Target, a VapC family toxin of a type II toxin-antitoxin system from Thermodesulfobacteriota: MNEVEIYYIDTSALLPYYREEAMSRPIQDLLISLDPPILISDLTKIEFVSAIARWIRTGEFNEVQAVLVENTFNKDVNSGLFETRRVMPECFRQAEKWLSARKTALRTLDALHIACSWGYNAKLITCDAIMHRSANRLGIDNIFFRVEED

Starting design, a 90-residue minibinder: MARRRDRRSRRRLRRAIRLFRELRRDFRRTSDARRLYRRARRVLRRVSPLVRRIAEESSSAELVSNAKLLLFLIRRFVDVFVGRRYRRAA

A model of the two together, with the target as the first chain:
């Protein structure tokens, strides 16, 4: 059986691809090594624009920068690097089960991201430590990136 | 003097934006991956000095910041999109 690895990237790993941060280079290298499409969800799209709005409010971005990044992201999706998937009803129910079991520190949106990875049989890509630890506890394959602080 | 330097910097930024738009158009229209890759690298070689001159000459922190972000977005487009197509064709 030819095994095709399918990947789902959460918002924490997506954002450094569009704003230069310590994780930008590792994320770029990973995306170069993977075969598209890389899955995102409608939840990812909402979180993406929410983060840009926050950067405007905090003075980290100006309006020109916000437009550049949003246009670039939309064009990357349209060219097939990322493929947007619905958050299926099963994903909501699975996230509810995990949260109800009370064995993780997941927030609602984080649980939905992991549920998307689960529902599409995708390996989760994340820069969020709580997501990484929770995915491991739930048996969800994942790739975790963090800046080494020393 | 600052007003003149900022006017030149805005022209350079507009030129860099146009080069990126043209590169994206070439990416859609060019089937020869090696030729596209050479064009993309040429775009980077043209944009890098424009951004450097903006950083050196502009009194506007905003213009400098916008130019640096643009270069970052172009570089990642070349490395990921154009580079992937080139490697797959090789």
């Amino acid at each position: 059986m030819n095994e095709v690895e399918i990947y789902y990237i959460d918002t924490s790993a997506l954002l450094p691809y569009y704003r230069e941060e310590a994780m930008s280079r590792p994320i770029q290298d990973l995306l170069i090594s993977l075969d598209p499409p890389i899955l995102i969800s409608d939840l990812t799209k909402i979180e993406f624009v929410s983060a840009i709005a926050r950067w405007i409010r905090t003075g980290e971005f100006n309006e020109v920068q916000a437009v550049l990044v949003e246009n670039t992201f939309n064009k990357d999706v349209n060219s097939g690097l990322f493929e947007t998937r619905r958050v299926m009803p099963e994903c909501f129910r699975q996230a509810e089960k995990w949260l109800s079991a009370r064995k993780t520190a997941l927030r609602t949106l984080d649980a939905l991201h992991i549920a998307c990875s689960w529902g599409y049989n995708a390996k989760l890509i994340t820069c969020d430590a709580i997501m990484h630890r929770s995915a491991n506890r739930l048996g969800i394959d994942n790739i975790f990136f963090r800046v080494e602080e020393d | 003097m600052a007003r003149r330097r900022d006017r030149r910097s805005r022209r350079r930024l507009r030129r860099a934006i146009r080069l990126f738009r043209e590169l994206r158009r070439d990416f859609r229209r060019t089937s020869d991956a090696r030729r596209l890759y050479r064009r993309a690298r040429r775009v980077l070689r043209r944009v890098s000095p424009l951004v450097r001159r903006i950083a050196e000459e502009s009194s506007s922190a905003e213009l400098v910041s916008n130019a640096k972000l643009l270069l970052f977005l172009i570089r990642r487009f070349v490395d990921v999109f154009v580079g992937r197509r080139y490697r797959r064709a090789a």

The site is mostly helical. On the target, Tyr17, Tyr18, Leu68 and Val69 offer aromatic and aliphatic surface, with Leu31, Ile32, Pro36 and Leu81 extending it. Polar and charged residues, including Gln28, Asn62, Gln65, Thr72, Lys75, Asp76 and Ser79, are interspersed with these. The binder lays its third helix along the site, from Glu62 to Arg88, while Arg24 on its first helix forms a salt bridge with the target's Asp76.

All structures and outcomes described here are model predictions, and none comes from an experiment. Every edit is to the binder, and each mutant is compared with the reference, the best design up to that point.

R76I is predicted to impair binding. The binder's Arg76 hydrogen bonds to the target's Tyr17, including its backbone, packs against Tyr17 and Tyr18, and forms a salt bridge with Asp76. Isoleucine lies against Tyr17 and Gln28 but makes none of those polar links. The likely cost is a purely hydrocarbon side chain among groups that can hydrogen bond. The starting design remains the reference.

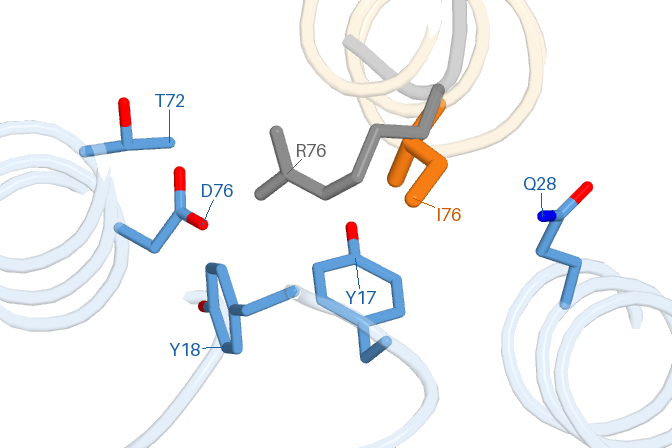
R76I beside the target's Tyr17, Tyr18, Gln28, Thr72 and Asp76, with the old side chain in gray, the new one in orange and target residues in blue. Each close-up shows one of several predicted models, with close polar atoms joined by dashes; the discussion ignores those that don't recur across predictions.

With F20Y, the modelled interaction gets stronger. Phe20, on the binder's first helix, only grazes the target's Thr72. Tyrosine keeps the ring and adds a hydroxyl, and it both hydrogen bonds to Thr72 and rests against Leu68. That combination plausibly suits a spot where a polar side chain adjoins a greasy one. This mutant becomes the reference.

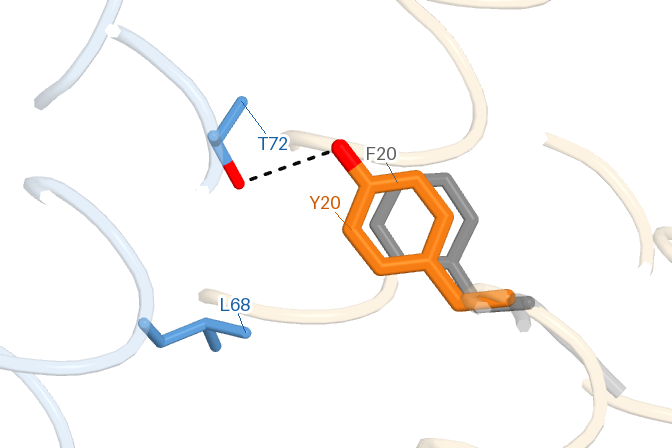
F20Y with the target's Leu68 and Thr72.

L73M gives a large predicted loss. Leu73, in the middle of the binder's third helix, sits against the target's Tyr18 and Leu68. Methionine keeps both neighbours and also reaches Thr72, so the contacts do not explain the result. A longer, more flexible chain may simply fit this space less well than branched leucine. Leu73 stays.

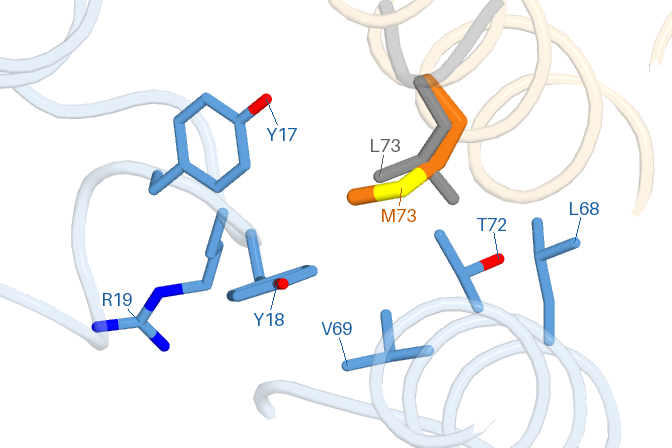
L73M among the target's Tyr17, Tyr18, Arg19, Leu68, Val69 and Thr72.

F27H/R84Y is favored by the calculation. Position 27, on the first helix, just brushes the target's Ser79 with either side chain. Near the end of the third helix, Arg84 hydrogen bonds to the backbone of the target's Leu31 and Leu34 and touches Pro36. Tyr84 gives up those bonds and lies against Asp35 and Pro36, and aromatic rings often pack well on proline.

The effects spread further. The binder's Leu73 gains contact with Val69, its Val80 with Leu31, and the backbone of its Arg76 hydrogen bonds to Tyr17. Meanwhile its Tyr20 and Leu69 lose the target's Leu68, and its Phe81 loses Asp76. Position 84 shows the more visible change, but neither edit is tested alone, so the credit cannot be divided. Both enter the reference.

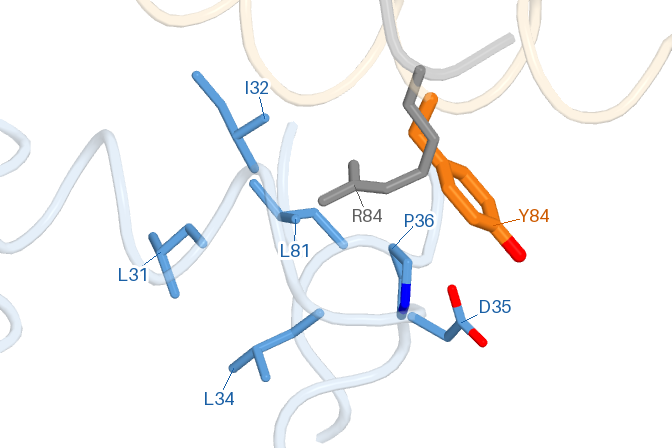
R84Y, from F27H/R84Y, with the target's Leu31, Ile32, Leu34, Asp35, Pro36 and Leu81.

F81Q is predicted to improve binding. The binder's Phe81 lies against the target's Ser79 and Leu81, with no way for its ring to make a conventional hydrogen bond. Glutamine keeps the Leu81 contact and hydrogen bonds to both Asp76 and Ser79, so an amide appears to be the better match for this partly polar patch. Further along the helix, the binder's Leu69 regains the target's Leu68, while Leu73 loses Val69. Gln81 is carried forward.

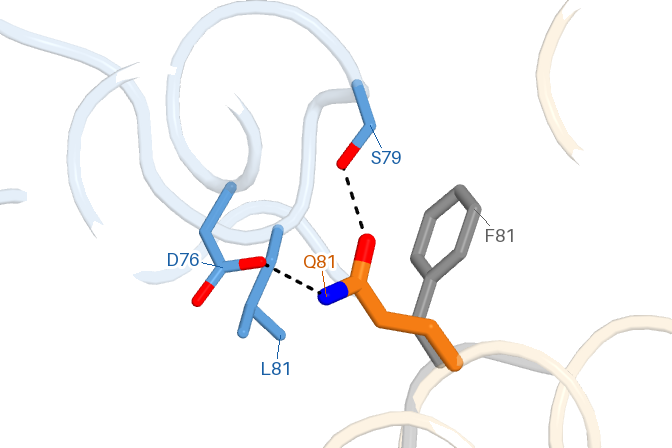
F81Q with the target's Asp76, Ser79 and Leu81.

L70T leaves predicted binding about the same. The binder's Leu70 packs against the target's Leu68, which the shorter threonine scarcely reaches. That contact seems to contribute little, perhaps because the binder's Leu69 and Leu73 also cover Leu68. The reference is unchanged.

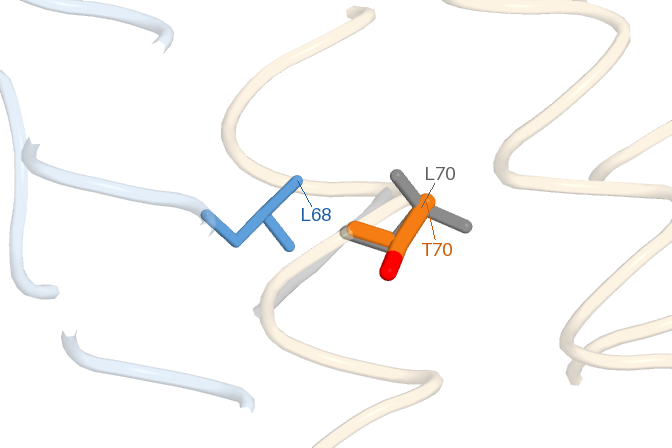
L70T with the target's Leu68.

The calculation is indifferent to E62D. At the start of the third helix, the binder's Glu62 is by now only in glancing contact with the target's Asn62. Aspartate, with the same charge on a shorter chain, hydrogen bonds to it. A bond at the edge of an interface competes with water, which may be why it brings no clear gain. Glu62 is kept.

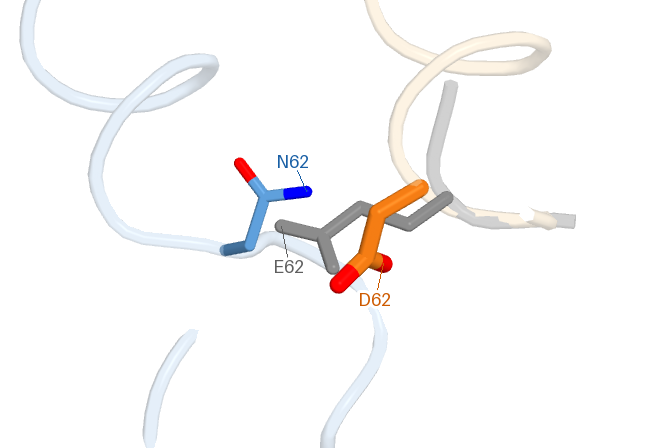
E62D on the binder with the target's Asn62.

R76N produces neither a predicted gain nor a loss. In the current reference, the binder's Arg76 no longer pairs with the target's Asp76. It packs against Tyr17 and Gln28, hydrogen bonds to Gln28, and bonds through its own backbone to Tyr17. Asparagine preserves all of this and adds a bond to the Tyr17 backbone. Nearby, the binder's Asp79 trades its bond to Gln28 for contact with Ile32, and Val80 reaches the target's Leu81.

Set beside R76I, this suggests that hydrogen bonding matters more here than positive charge, although isoleucine is tested on an earlier reference. Arg76 stays.

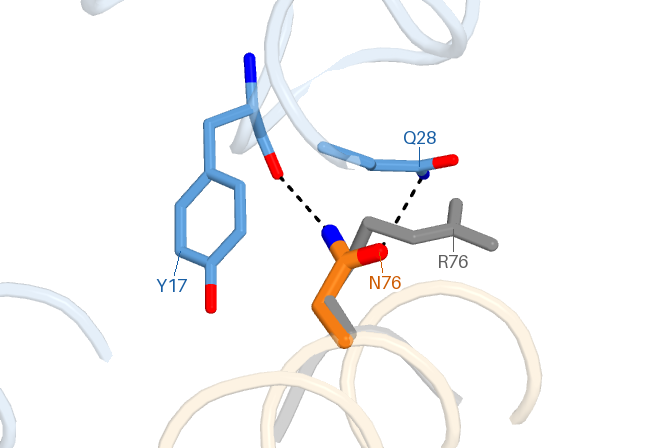
R76N with the target's Tyr17 and Gln28.

With T30S, the modelled interaction holds steady. Position 30 lies in a binder loop, and neither threonine nor serine makes lasting contact with the target, so removing a methyl group has little to disturb. The binder's Val80 again picks up the target's Leu81, without evident benefit. The edit is not adopted.

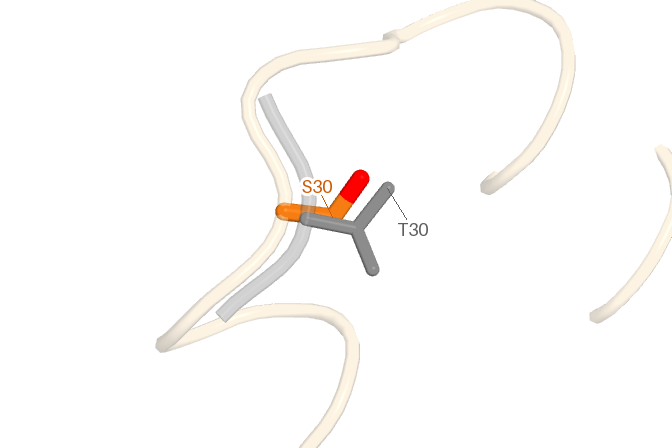
T30S, with no target residue close enough to draw.

R28D/L70T also comes out level in the calculation. Position 28 on the binder's first helix has no sustained target contact before or after its charge is reversed. Thr70 again loosens the contact with the target's Leu68. Since L70T alone is neutral, the charge reversal appears to be tolerated as well. Neither edit is kept.

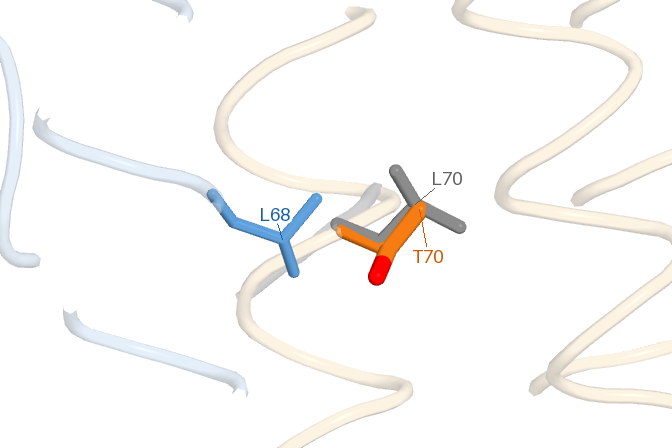
L70T, from R28D/L70T, with the target's Leu68.

Predicted binding is essentially unchanged by E62Q/R76Q. The binder's Gln62 skims the target's Asn62 just as glutamate does. Gln76 behaves like asparagine, holding the contacts with the target's Tyr17 and Gln28 and adding a bond to the Tyr17 backbone. This supports the reading that a neutral amide can stand in for arginine. The reference stands.

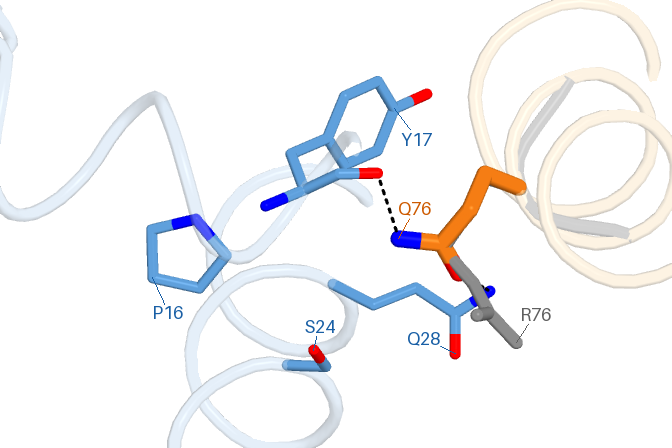
R76Q, from E62Q/R76Q, with the target's Pro16, Tyr17, Ser24 and Gln28.

F77V makes the modelled interaction much weaker. The binder's Phe77 only brushes the target's Tyr17, and valine makes no steady contact, a small direct change for so large an effect. Other positions respond, however. The binder's Leu69 loses Leu68, the Arg76 backbone loses its bond to Tyr17, and Gln81 loses its bond to Asp76. New contacts, from the binder's Ile17 to Leu68, Leu73 to Val69 and Arg85 to the Ser79 backbone, do not make up for them.

The large ring may support the binder's own core and position the third helix, a job that smaller, beta-branched valine would do poorly. Phe77 stays.

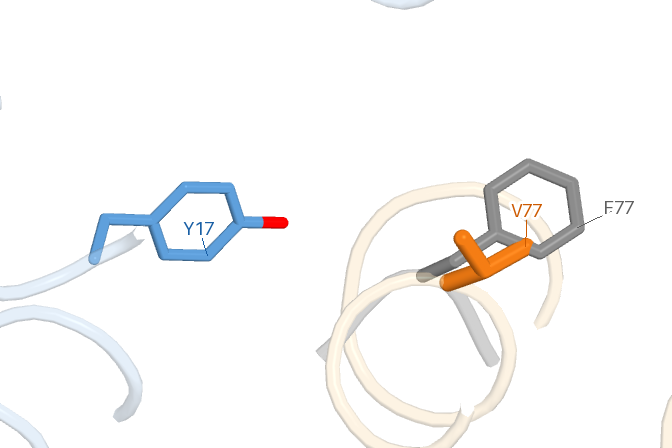
F77V with the target's Tyr17.

D79A is neutral for predicted binding. The binder's Asp79, on the third helix, hydrogen bonds to the target's Gln28. Alanine merely packs against that residue, and Val80 gains the target's Leu81. The bond appears dispensable, or else is offset by the new packing and alanine's preference for helices. Asp79 is retained.

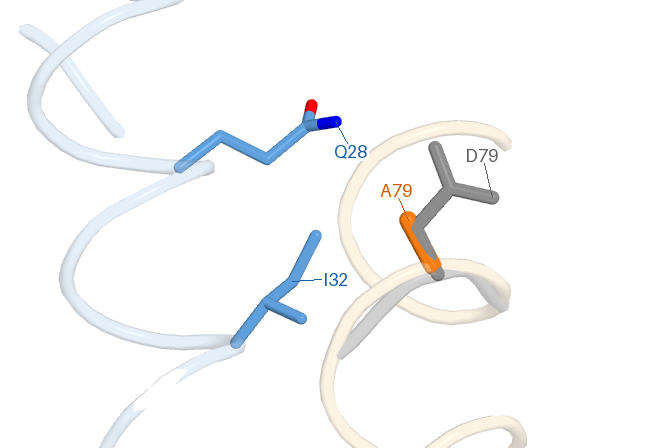
D79A with the target's Gln28 and Ile32.

S59T/R76N is neither favored nor disfavored by the calculation. Position 59, in the loop before the third helix, stays clear of the target with either residue. Asn76 repeats its contacts with the target's Tyr17 and Gln28, while the binder's Asp79 again loses Gln28 and Val80 gains Leu81. The outcome matches R76N alone, so S59T seems to add nothing, and neither edit is taken up.

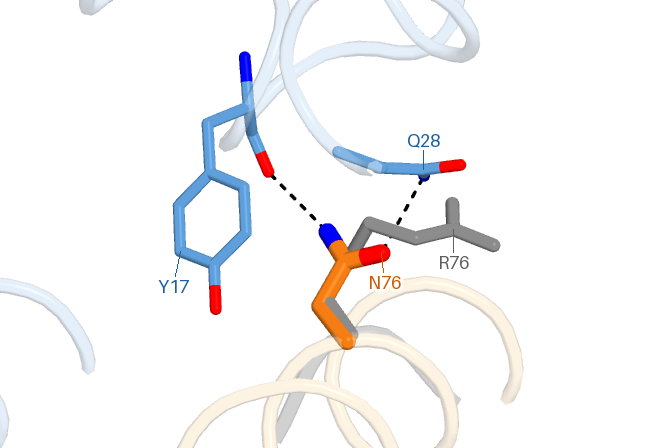
R76N, from S59T/R76N, with the target's Tyr17 and Gln28.

Q81P is predicted to impair binding severely. The binder's Gln81 bonds to the target's Asp76 and Ser79 and touches Leu81, whereas proline holds no steady contact, and the binder shifts on the target. Its Arg76 recovers the salt bridge with Asp76 but loses its bonds to Tyr17 and Gln28, and Asp79 also lets go of Gln28. Proline lacks both a polar side chain and the backbone NH that a helix needs, so it probably distorts the main binding helix as well as removing contacts. Gln81 stays.

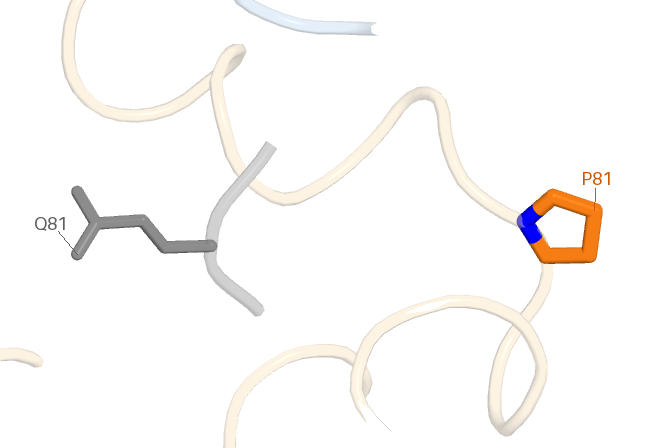
Q81P, with the old binder laid onto the new pose and no target residue close enough to draw.

L70A makes no appreciable difference to the modelled interaction. Like threonine, alanine keeps only marginal contact with the target's Leu68, and the binder's Leu73 gains contact with Val69. With both smaller residues tolerated, position 70 appears to have little need for bulk. The reference keeps leucine.

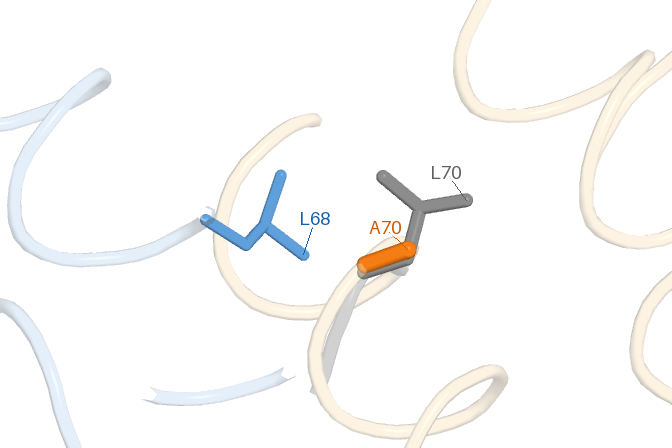
L70A with the target's Leu68.

For F72L, predicted binding stays about level. The binder's Phe72 spreads across the target's Tyr17, Tyr18, Arg19, Glu20 and Ser24, of which leucine retains only Arg19 and Glu20. At the same time, the binder's Arg76 forms hydrogen bonds to the backbone of Pro16, Tyr17 and Arg19. These may compensate for the lost packing, so the result does not show that the ring is idle. Phe72 is kept.

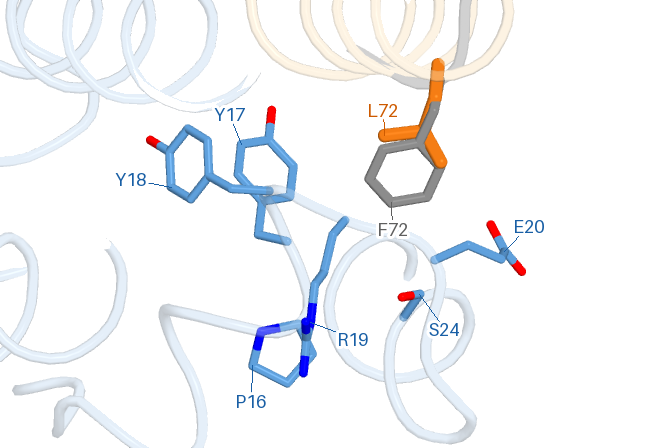
F72L with the target's Pro16, Tyr17, Tyr18, Arg19, Glu20 and Ser24.

The best design overall carries F20Y/F27H/F81Q/R84Y. The calculation favors it over the starting design by a large margin, and its interface is predicted with confidence.

Its sequence: MARRRDRRSRRRLRRAIRLYRELRRDHRRTSDARRLYRRARRVLRRVSPLVRRIAEESSSAELVSNAKLLLFLIRRFVDVQVGYRYRRAA

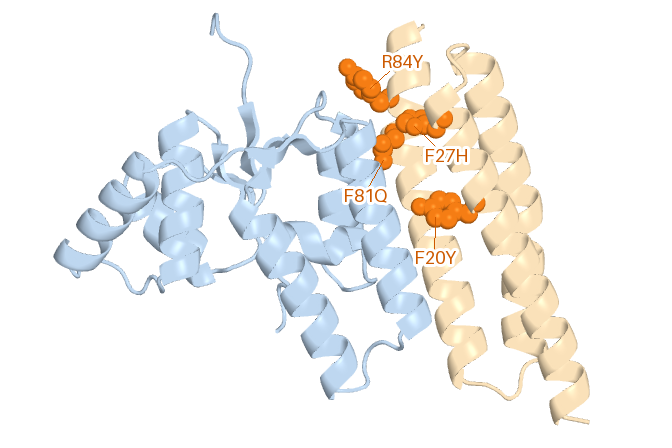
The whole final complex, with the target in pale blue, the binder in pale orange and the side chains that differ from the start as orange spheres.

Against this target, the predictions favor a continuous helix with a nonpolar middle and well-placed hydrogen bonding groups around it. The binder's Leu69, Phe72, Leu73 and Val80 cover the surface formed by the target's Tyr17, Tyr18, Leu31, Leu68 and Val69. Leucine is strongly preferred to methionine at position 73, and phenylalanine to valine at 77, even though that ring hardly meets the target. Position 72 accepts leucine.

Where the target is polar, the predictions favor a partner that can hydrogen bond: tyrosine at binder position 20 for Thr72, glutamine at 81 for Asp76 and Ser79, and arginine or an amide at 76 for Tyr17 and Gln28. Tyr84 against the target's Pro36 is favored in combination with His27. The binder's Arg24, Ser65 and Asn66 also keep polar links to the target, though no edit tests their worth.

Binder positions 28, 30, 59, 62, 70 and 79 tolerate the substitutions tried, with no predicted gain. The changes to avoid are isoleucine at 76, methionine at 73, valine in place of the ring at 77, and proline within the binding helix at 81.